Student: This site on mitochondrial inner membrane protease subunit 2 mixes serine-rich loops with hydrophobic side chains and scattered charges. How can a nanobody cover the oily parts while satisfying the polar groups beside them?

The target is: MRTGNSLWLLTKKALTGALIGVTISDRYVTLSPVRGSSMHPTFTGSSTSFPGSLKGDVVLVERFCLQKYKFSHGDVIIFRSPTNQKQMFVKRLIALPGDWIQVPESSEILQIQEGHCWVEGDNPASSLDSRSFGPIPLGLVQGRVTHVIWPPQRIGQVERKMPTGRISPY

The starting nanobody is: EVQLVESGGRLVRTGGSLRLSCAASGSVSNINNMGWFRQAPGKEREVVALINLKDGETWHADFVKGRFTISRDNAKNTVYLQMNSLKPEDTAVYYCAANPRGPRTLYWGQGTQVTVSS

The predicted pose of the binder on its target:
Amino acid sequence: MRTGNSLWLLTKKALTGALIGVTISDRYVTLSPVRGSSMHPTFTGSSTSFPGSLKGDVVLVERFCLQKYKFSHGDVIIFRSPTNQKQMFVKRLIALPGDWIQVPESSEILQIQEGHCWVEGDNPASSLDSRSFGPIPLGLVQGRVTHVIWPPQRIGQVERKMPTGRISPY
Amino acid sequence: EVQLVESGGRLVRTGGSLRLSCAASGSVSNINNMGWFRQAPGKEREVVALINLKDGETWHADFVKGRFTISRDNAKNTVYLQMNSLKPEDTAVYYCAANPRGPRTLYWGQGTQVTVSS
Repeated sequence: MRTGNSLWLLTKKALTGALIGVTISDRYVTLSPVRGSSMHPTFTGSSTSFPGSLKGDVVLVERFCLQKYKFSHGDVIIFRSPTNQKQMFVKRLIALPGDWIQVPESSEILQIQEGHCWVEGDNPASSLDSRSFGPIPLGLVQGRVTHVIWPPQRIGQVERKMPTGRISPY
Repeated sequence: EVQLVESGGRLVRTGGSLRLSCAASGSVSNINNMGWFRQAPGKEREVVALINLKDGETWHADFVKGRFTISRDNAKNTVYLQMNSLKPEDTAVYYCAANPRGPRTLYWGQGTQVTVSS
């Protein structure tokens, strides 16, 4: 009888651990393939670095930042299209609500409205981003990219950085 | 210099469909992105849809709600805006843009009028 209670306690711990693992994998971390060239050279969206049919980097996305919108300038974020729930964009976060930024290639300065952010791709020649469509709602953000996890030769941490000559005014 | 020529704007009934075209000419090798903007009377010009000509990535404004679709024909240096389920609120002058930078866009077409009647 005491052996049965010990087995029941071990079973409960295993089930609890499995539920925690599922919750973490569903709520806090996900994987995303990178498409397009907007983040070149930080990511390769059209690379043949993976044998088979996968054509680009796969990145690790953490979702802890969403609970209090704890973003930092230079973070790489993934966000949804407002009109296509399955279309995802990967861009670098340049400005947060209340920030003043100089609009690139202009003397104009603009303040980021509440609940919005300014995003830019690392490849300015080939990126559709806030330079073209303006700030995006923070509610579209699905997470922060932390690592490249595939292909093996590109595994590494994604650095938080601001583009050269880009100033986030405080 | 880049020249942009829009076409296809006309009067349509509510619920109707319309396709706008924008042909680019001149120094087209420097065009990486194109898009459609619109301006209703008394309102600011607003982005409708954008397309990356190199990789085909698209962006549509939230108010479109899946009704409009931007597409391209790179062989003709032309982009299209397929407009479905038109509403009176869609009445505006529609402008094509090359390498759009929001209000600071340097290359605009002349505009094409779209009017949606009740």

Tutor: We can compare variants, each against the parent, meaning the best design so far. The structures and effects on binding are computed, so treat them as plausible estimates rather than measurements. Numbering is sequential along each chain, with no antibody scheme.

Student: The first step is N52T, in the binder's CDR2. What happens?

Tutor: It is predicted to weaken binding greatly. Asn52 hydrogen-bonds to the backbone and side chain of target Ser126 and rests against Leu128. The variant cannot be placed reliably, but the shorter, branched threonine may be unable to reach the same partners.

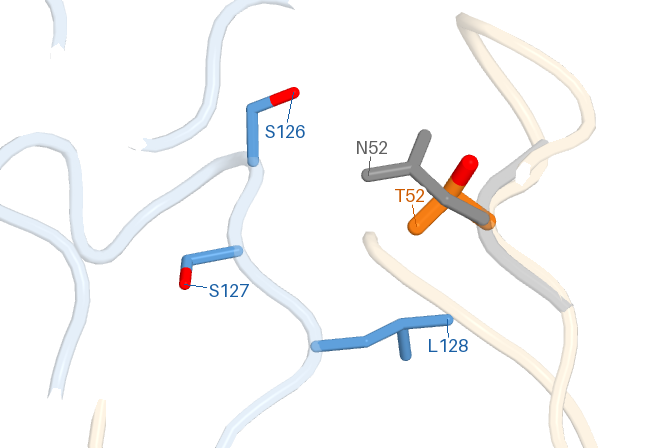
N52T is overlaid on the parent's pose, with the old side chain gray, the new one orange, and target Ser126, Ser127 and Leu128 blue. Here and below, any dashes link polar atoms that lie close in one sampled model; a bond that most other predictions lack is treated as absent in the text.

Student: What about N32K, in CDR1?

Tutor: Predicted binding is far weaker. Asn32 touches target Ala125 and hydrogen-bonds to its backbone. No dependable pose emerges with lysine, which may be too long to sit so near that loop.

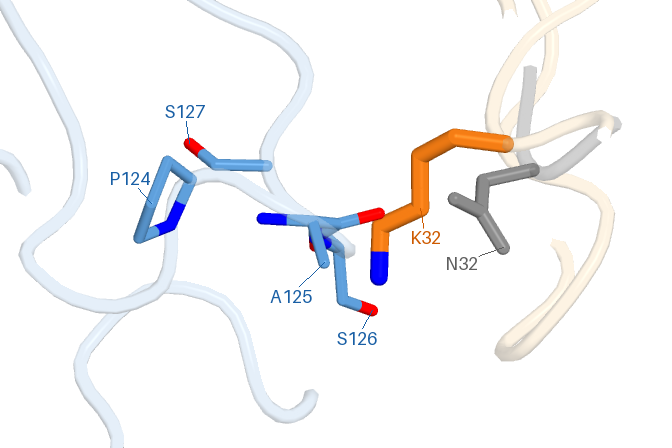
N32K is overlaid on the parent's pose near target Ala125 and Ser126.

Student: And N52S, back in CDR2?

Tutor: That is also predicted to weaken binding sharply, leaving the pose uncertain. Since neither hydroxyl side chain substitutes for asparagine, the amide's reach toward target Ser126 probably matters.

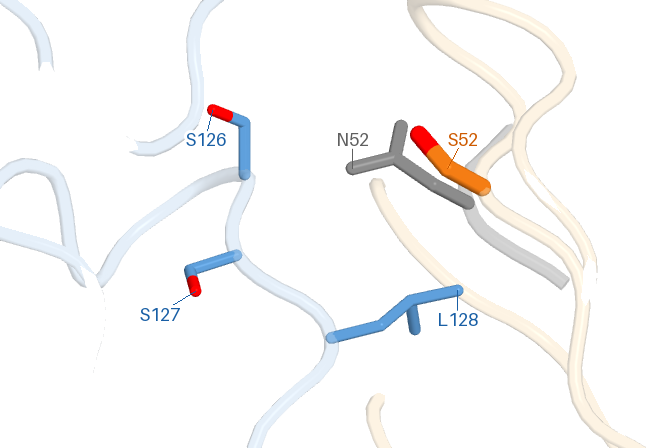
N52S is shown beside target Ser126, Ser127 and Leu128.

Student: What does E57K do in the same loop?

Tutor: A large loss of binding is predicted. Glu57 lies against target Phe89 and forms a salt bridge with Lys91. The new contacts are unresolved, but reversing the charge would plausibly turn attraction into repulsion.

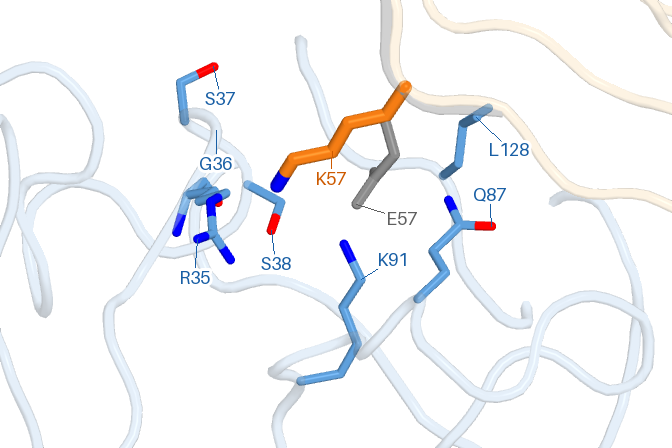
E57K is overlaid on the parent's pose near target Ser37, Gln87 and Lys91.

Student: How does W59Y, also in CDR2, fare?

Tutor: It is predicted to weaken binding. Trp59 spans a hydrophobic patch of target Pro82, Phe89, Phe133 and Ile136. Tyrosine gives no trustworthy placement, and its smaller, more polar side chain presumably covers that patch less well.

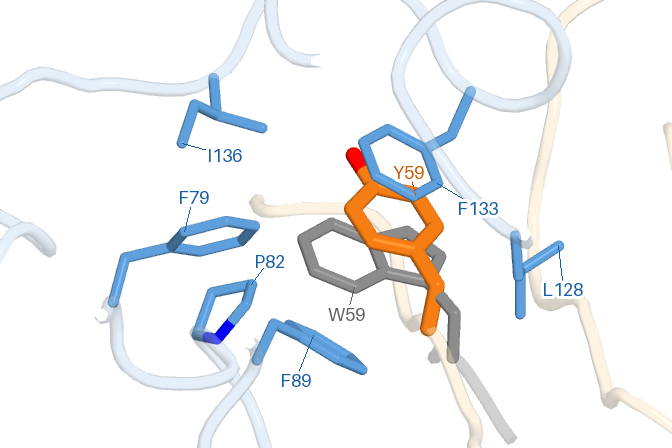
W59Y is shown among target Pro82, Phe89, Phe133 and Ile136.

Student: What comes of R104Q, in CDR3?

Tutor: Binding is expected to weaken. Both arginine and glutamine lean on target Ser106, so the contacts don't explain the difference.

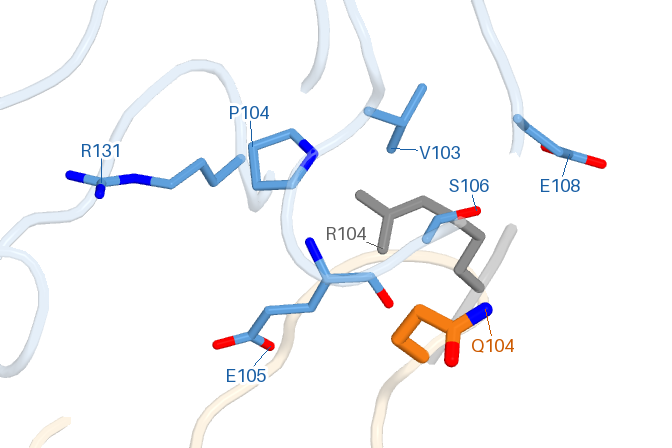
R104Q is shown near target Glu105, Ser106 and Glu108.

Student: And L50Y, in CDR2?

Tutor: This replacement is predicted to weaken binding severely. Leu50 nestles against target Leu128, Ser132 and Phe133. The variant has no convincing pose, perhaps because a rigid ring crowds that space.

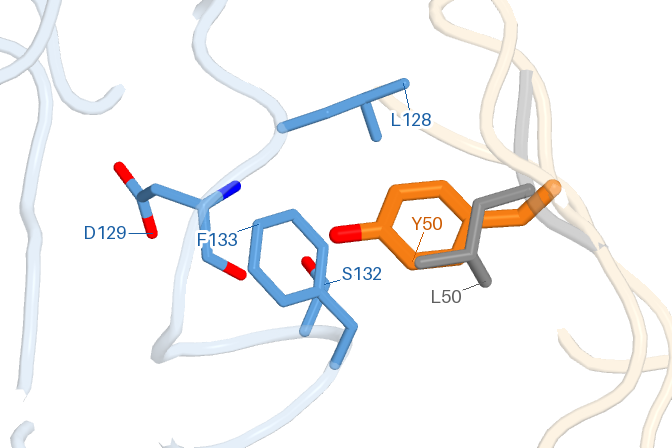
L50Y is overlaid on the parent's pose beside target Leu128, Ser132 and Phe133.

Student: What about R104K, in CDR3?

Tutor: Modelled binding weakens greatly. Arg104 touches target Ser106, whereas the lysine variant cannot be positioned with confidence. That contact doesn't account for so large a loss, but positive charge alone seems insufficient here.

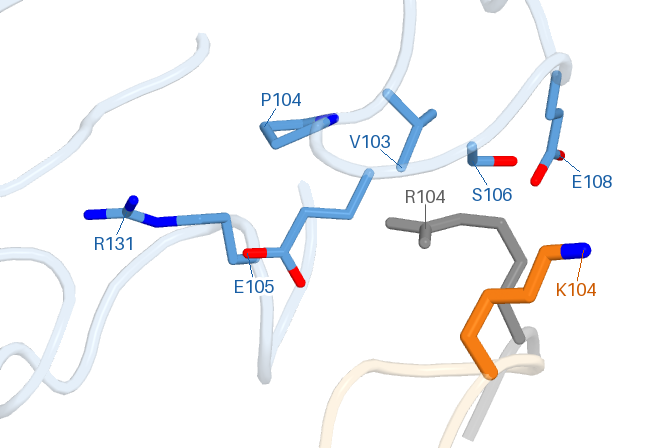
R104K is shown near target Glu105, Ser106 and Glu108.

Student: How about N33L, in CDR1?

Tutor: Much weaker binding is predicted. Asn33 sits against target Leu128, which might seem to suit leucine, yet no reliable pose results. The serines and backbone nearby may favor a polar partner.

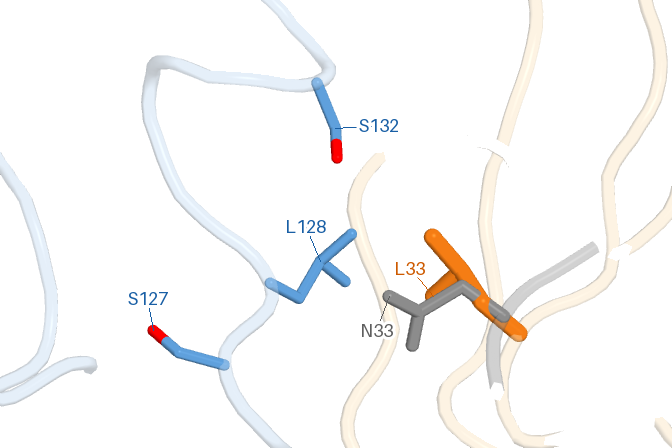
N33L is shown beside target Ser127, Leu128 and Ser132.

Student: What happens with T58V, in CDR2?

Tutor: It is predicted to strengthen binding, and this variant becomes the parent. Either residue hydrogen-bonds to target Gln87 through its own backbone. Elsewhere, binder Asn32 stops packing against target Ala125, and binder Asn52 loses its bond to the backbone of target Ser126. These changes don't explain the gain, though a methyl in place of a hydroxyl might suit the local surroundings.

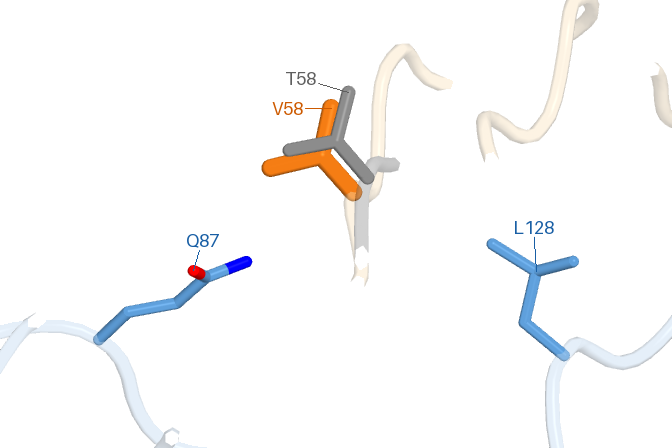
T58V is shown with target Gln87 and Leu128.

Student: With Val58 in place, what does L50M do in CDR2?

Tutor: Predicted binding is about the same, so Leu50 stays. Methionine keeps contact with target Ser132 but gives up Leu128 and Phe133. Binder Asn33 gains hydrogen bonds to target Ser127 and Ser132, and binder Glu57 replaces Asn52 against target Leu128, while binder Asp55 lets go of target Gly36 and Ser37. The gains and losses may cancel.

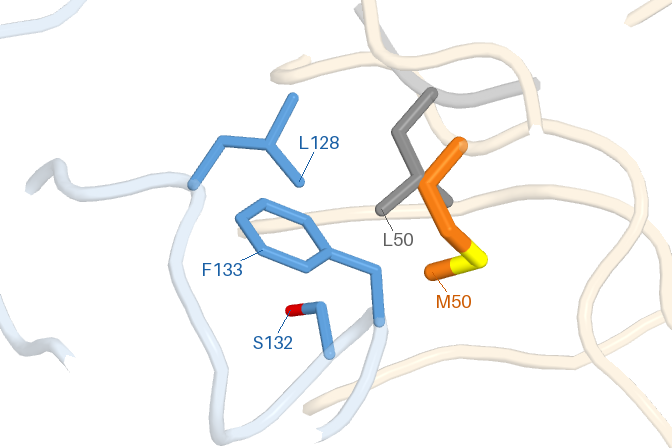
L50M is shown beside target Leu128, Ser132 and Phe133.

Student: And L50Y on this parent?

Tutor: Again it is predicted to weaken binding greatly, with no credible pose to replace leucine's fit against target Leu128, Ser132 and Phe133. The position seems to accept a flexible aliphatic chain but not a bulky ring.

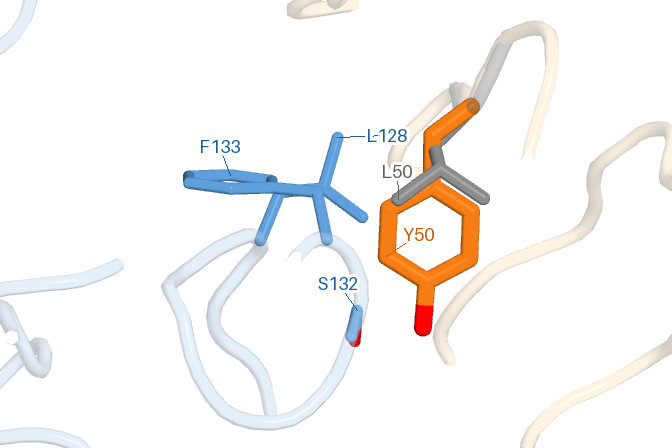
L50Y is overlaid on the Val58 parent's pose beside target Leu128, Ser132 and Phe133.

Student: What does N32S do in CDR1?

Tutor: This step is predicted to strengthen binding, so Ser32 joins Val58 in the parent. Serine loses asparagine's hydrogen bond to the backbone of target Ala125 but keeps the parent's contact with Ser126. Binder Asn33 gains a bond to the backbone of target Ser127, while binder Asn52 leaves target Leu128. Given the lysine result, a small residue may let CDR1 settle better against this loop.

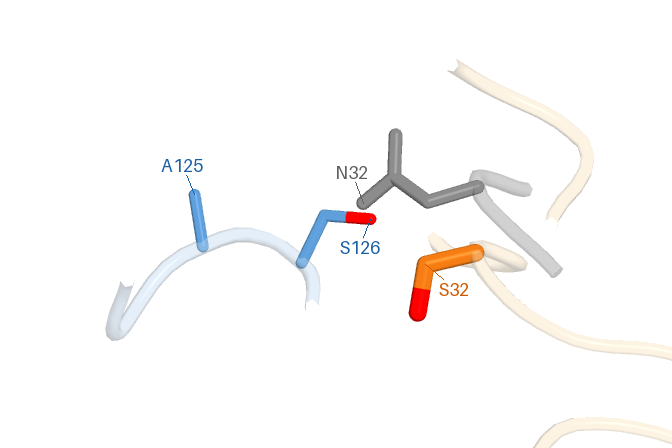
N32S is shown beside target Ala125 and Ser126.

Student: And N33H, next door?

Tutor: Binding is expected to become far weaker. Asn33 now bonds to the backbone of target Ser127 as well as touching Leu128. Histidine's placement is unclear, but together with leucine it suggests that both compact size and amide chemistry matter.

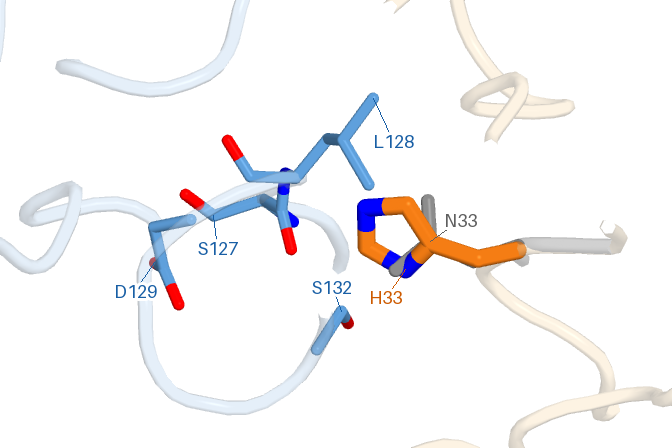
N33H is overlaid on the parent's pose near target Ser127, Leu128 and Ser132.

Student: How does R104Y fare in CDR3?

Tutor: It leaves predicted binding essentially unchanged, and arginine is kept. In this parent, Arg104 lies against target Glu108 and forms a salt bridge with it. Tyrosine hydrogen-bonds to that glutamate and touches both it and target Val103, while binder Arg101 gains contact with target Arg131. A broad, flat hydrogen-bond donor may be what serves here, which would fit the poorer showing of glutamine and lysine on the earlier parent.

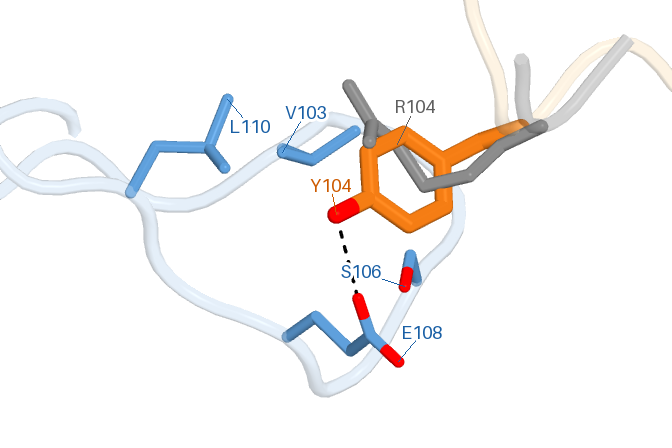
R104Y is shown with target Val103, Ser106, Glu108 and Leu110.

Student: What about G102L, in the same loop?

Tutor: No real change in binding is predicted, so glycine remains. The backbone hydrogen bond moves from target Ser132 to Arg131, and leucine reaches target Trp118. Binder Pro103 also meets target Val103 and Ser106. Possibly offsetting this, binder Arg101 comes near the like charge of target Arg131, and binder Arg104 loses its packing against target Glu108.

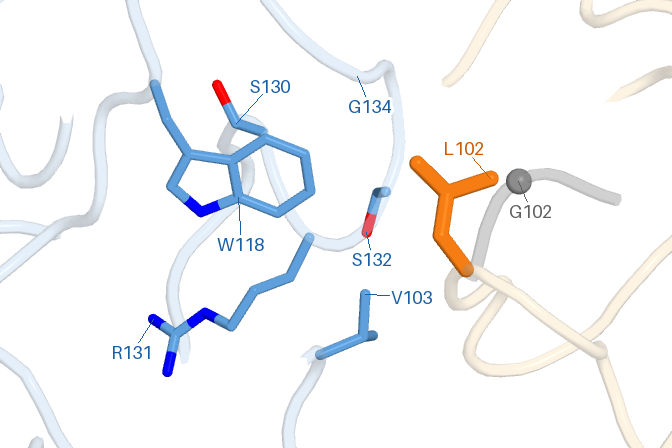
G102L is shown near target Trp118, Arg131 and Ser132.

Student: And K54H, in CDR2?

Tutor: Computed binding holds about level, and the replacement is not carried forward. Lys54 only grazes target Ser126, whereas histidine rests on it and forms a hydrogen bond. That bond may merely replace one with water.

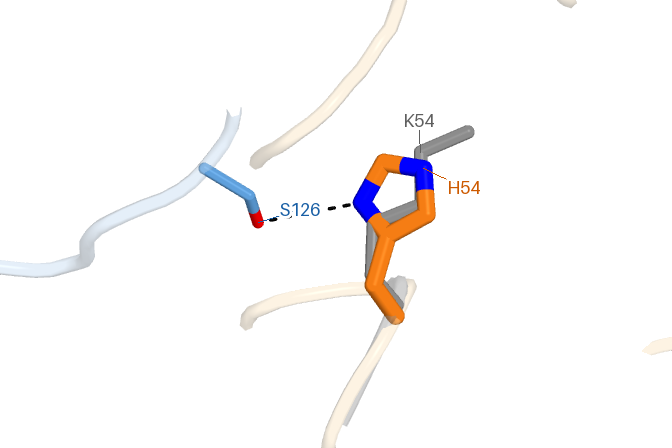
K54H is shown beside target Ser126.

Student: Which design comes out best overall?

Tutor: The one carrying N32S/T58V. It is predicted to bind far more strongly than the start, although its modelled interface is only moderately certain.

Its sequence is: EVQLVESGGRLVRTGGSLRLSCAASGSVSNISNMGWFRQAPGKEREVVALINLKDGEVWHADFVKGRFTISRDNAKNTVYLQMNSLKPEDTAVYYCAANPRGPRTLYWGQGTQVTVSS

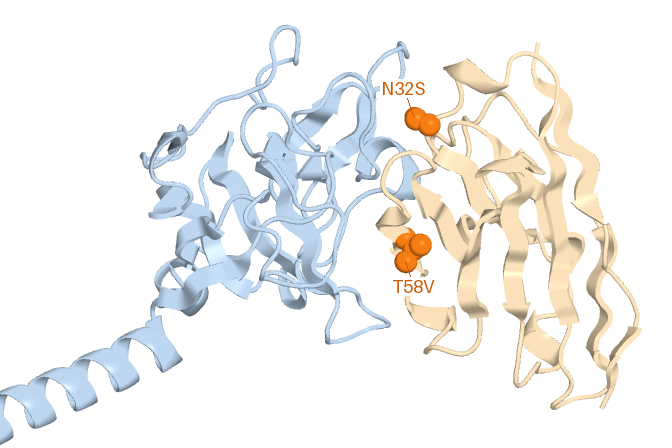
The final complex is shown with the target pale blue, the binder pale orange, and the N32S/T58V side chains as orange spheres.

Student: So what does this target want from a binder?

Tutor: The predictions favor a hydrophobic center, with binder Trp59 across target Pro82, Phe89, Phe133 and Ile136, and leucine or methionine at binder position 50. Around it, they favor binder Glu57 opposite target Lys91, and asparagines at binder positions 33 and 52 along the target loop from Ser126 to Leu128. Elsewhere on the binder, they prefer a small serine at 32, valine at 58, and arginine or tyrosine at 104.

They argue against lysine at 32, 57 or 104, glutamine at 104, tyrosine at 50 or 59, leucine or histidine at 33, and short hydroxyl side chains at 52. Extra contacts from 54 or 102 bring no clear predicted gain, so judge each new contact alongside what shifts around it.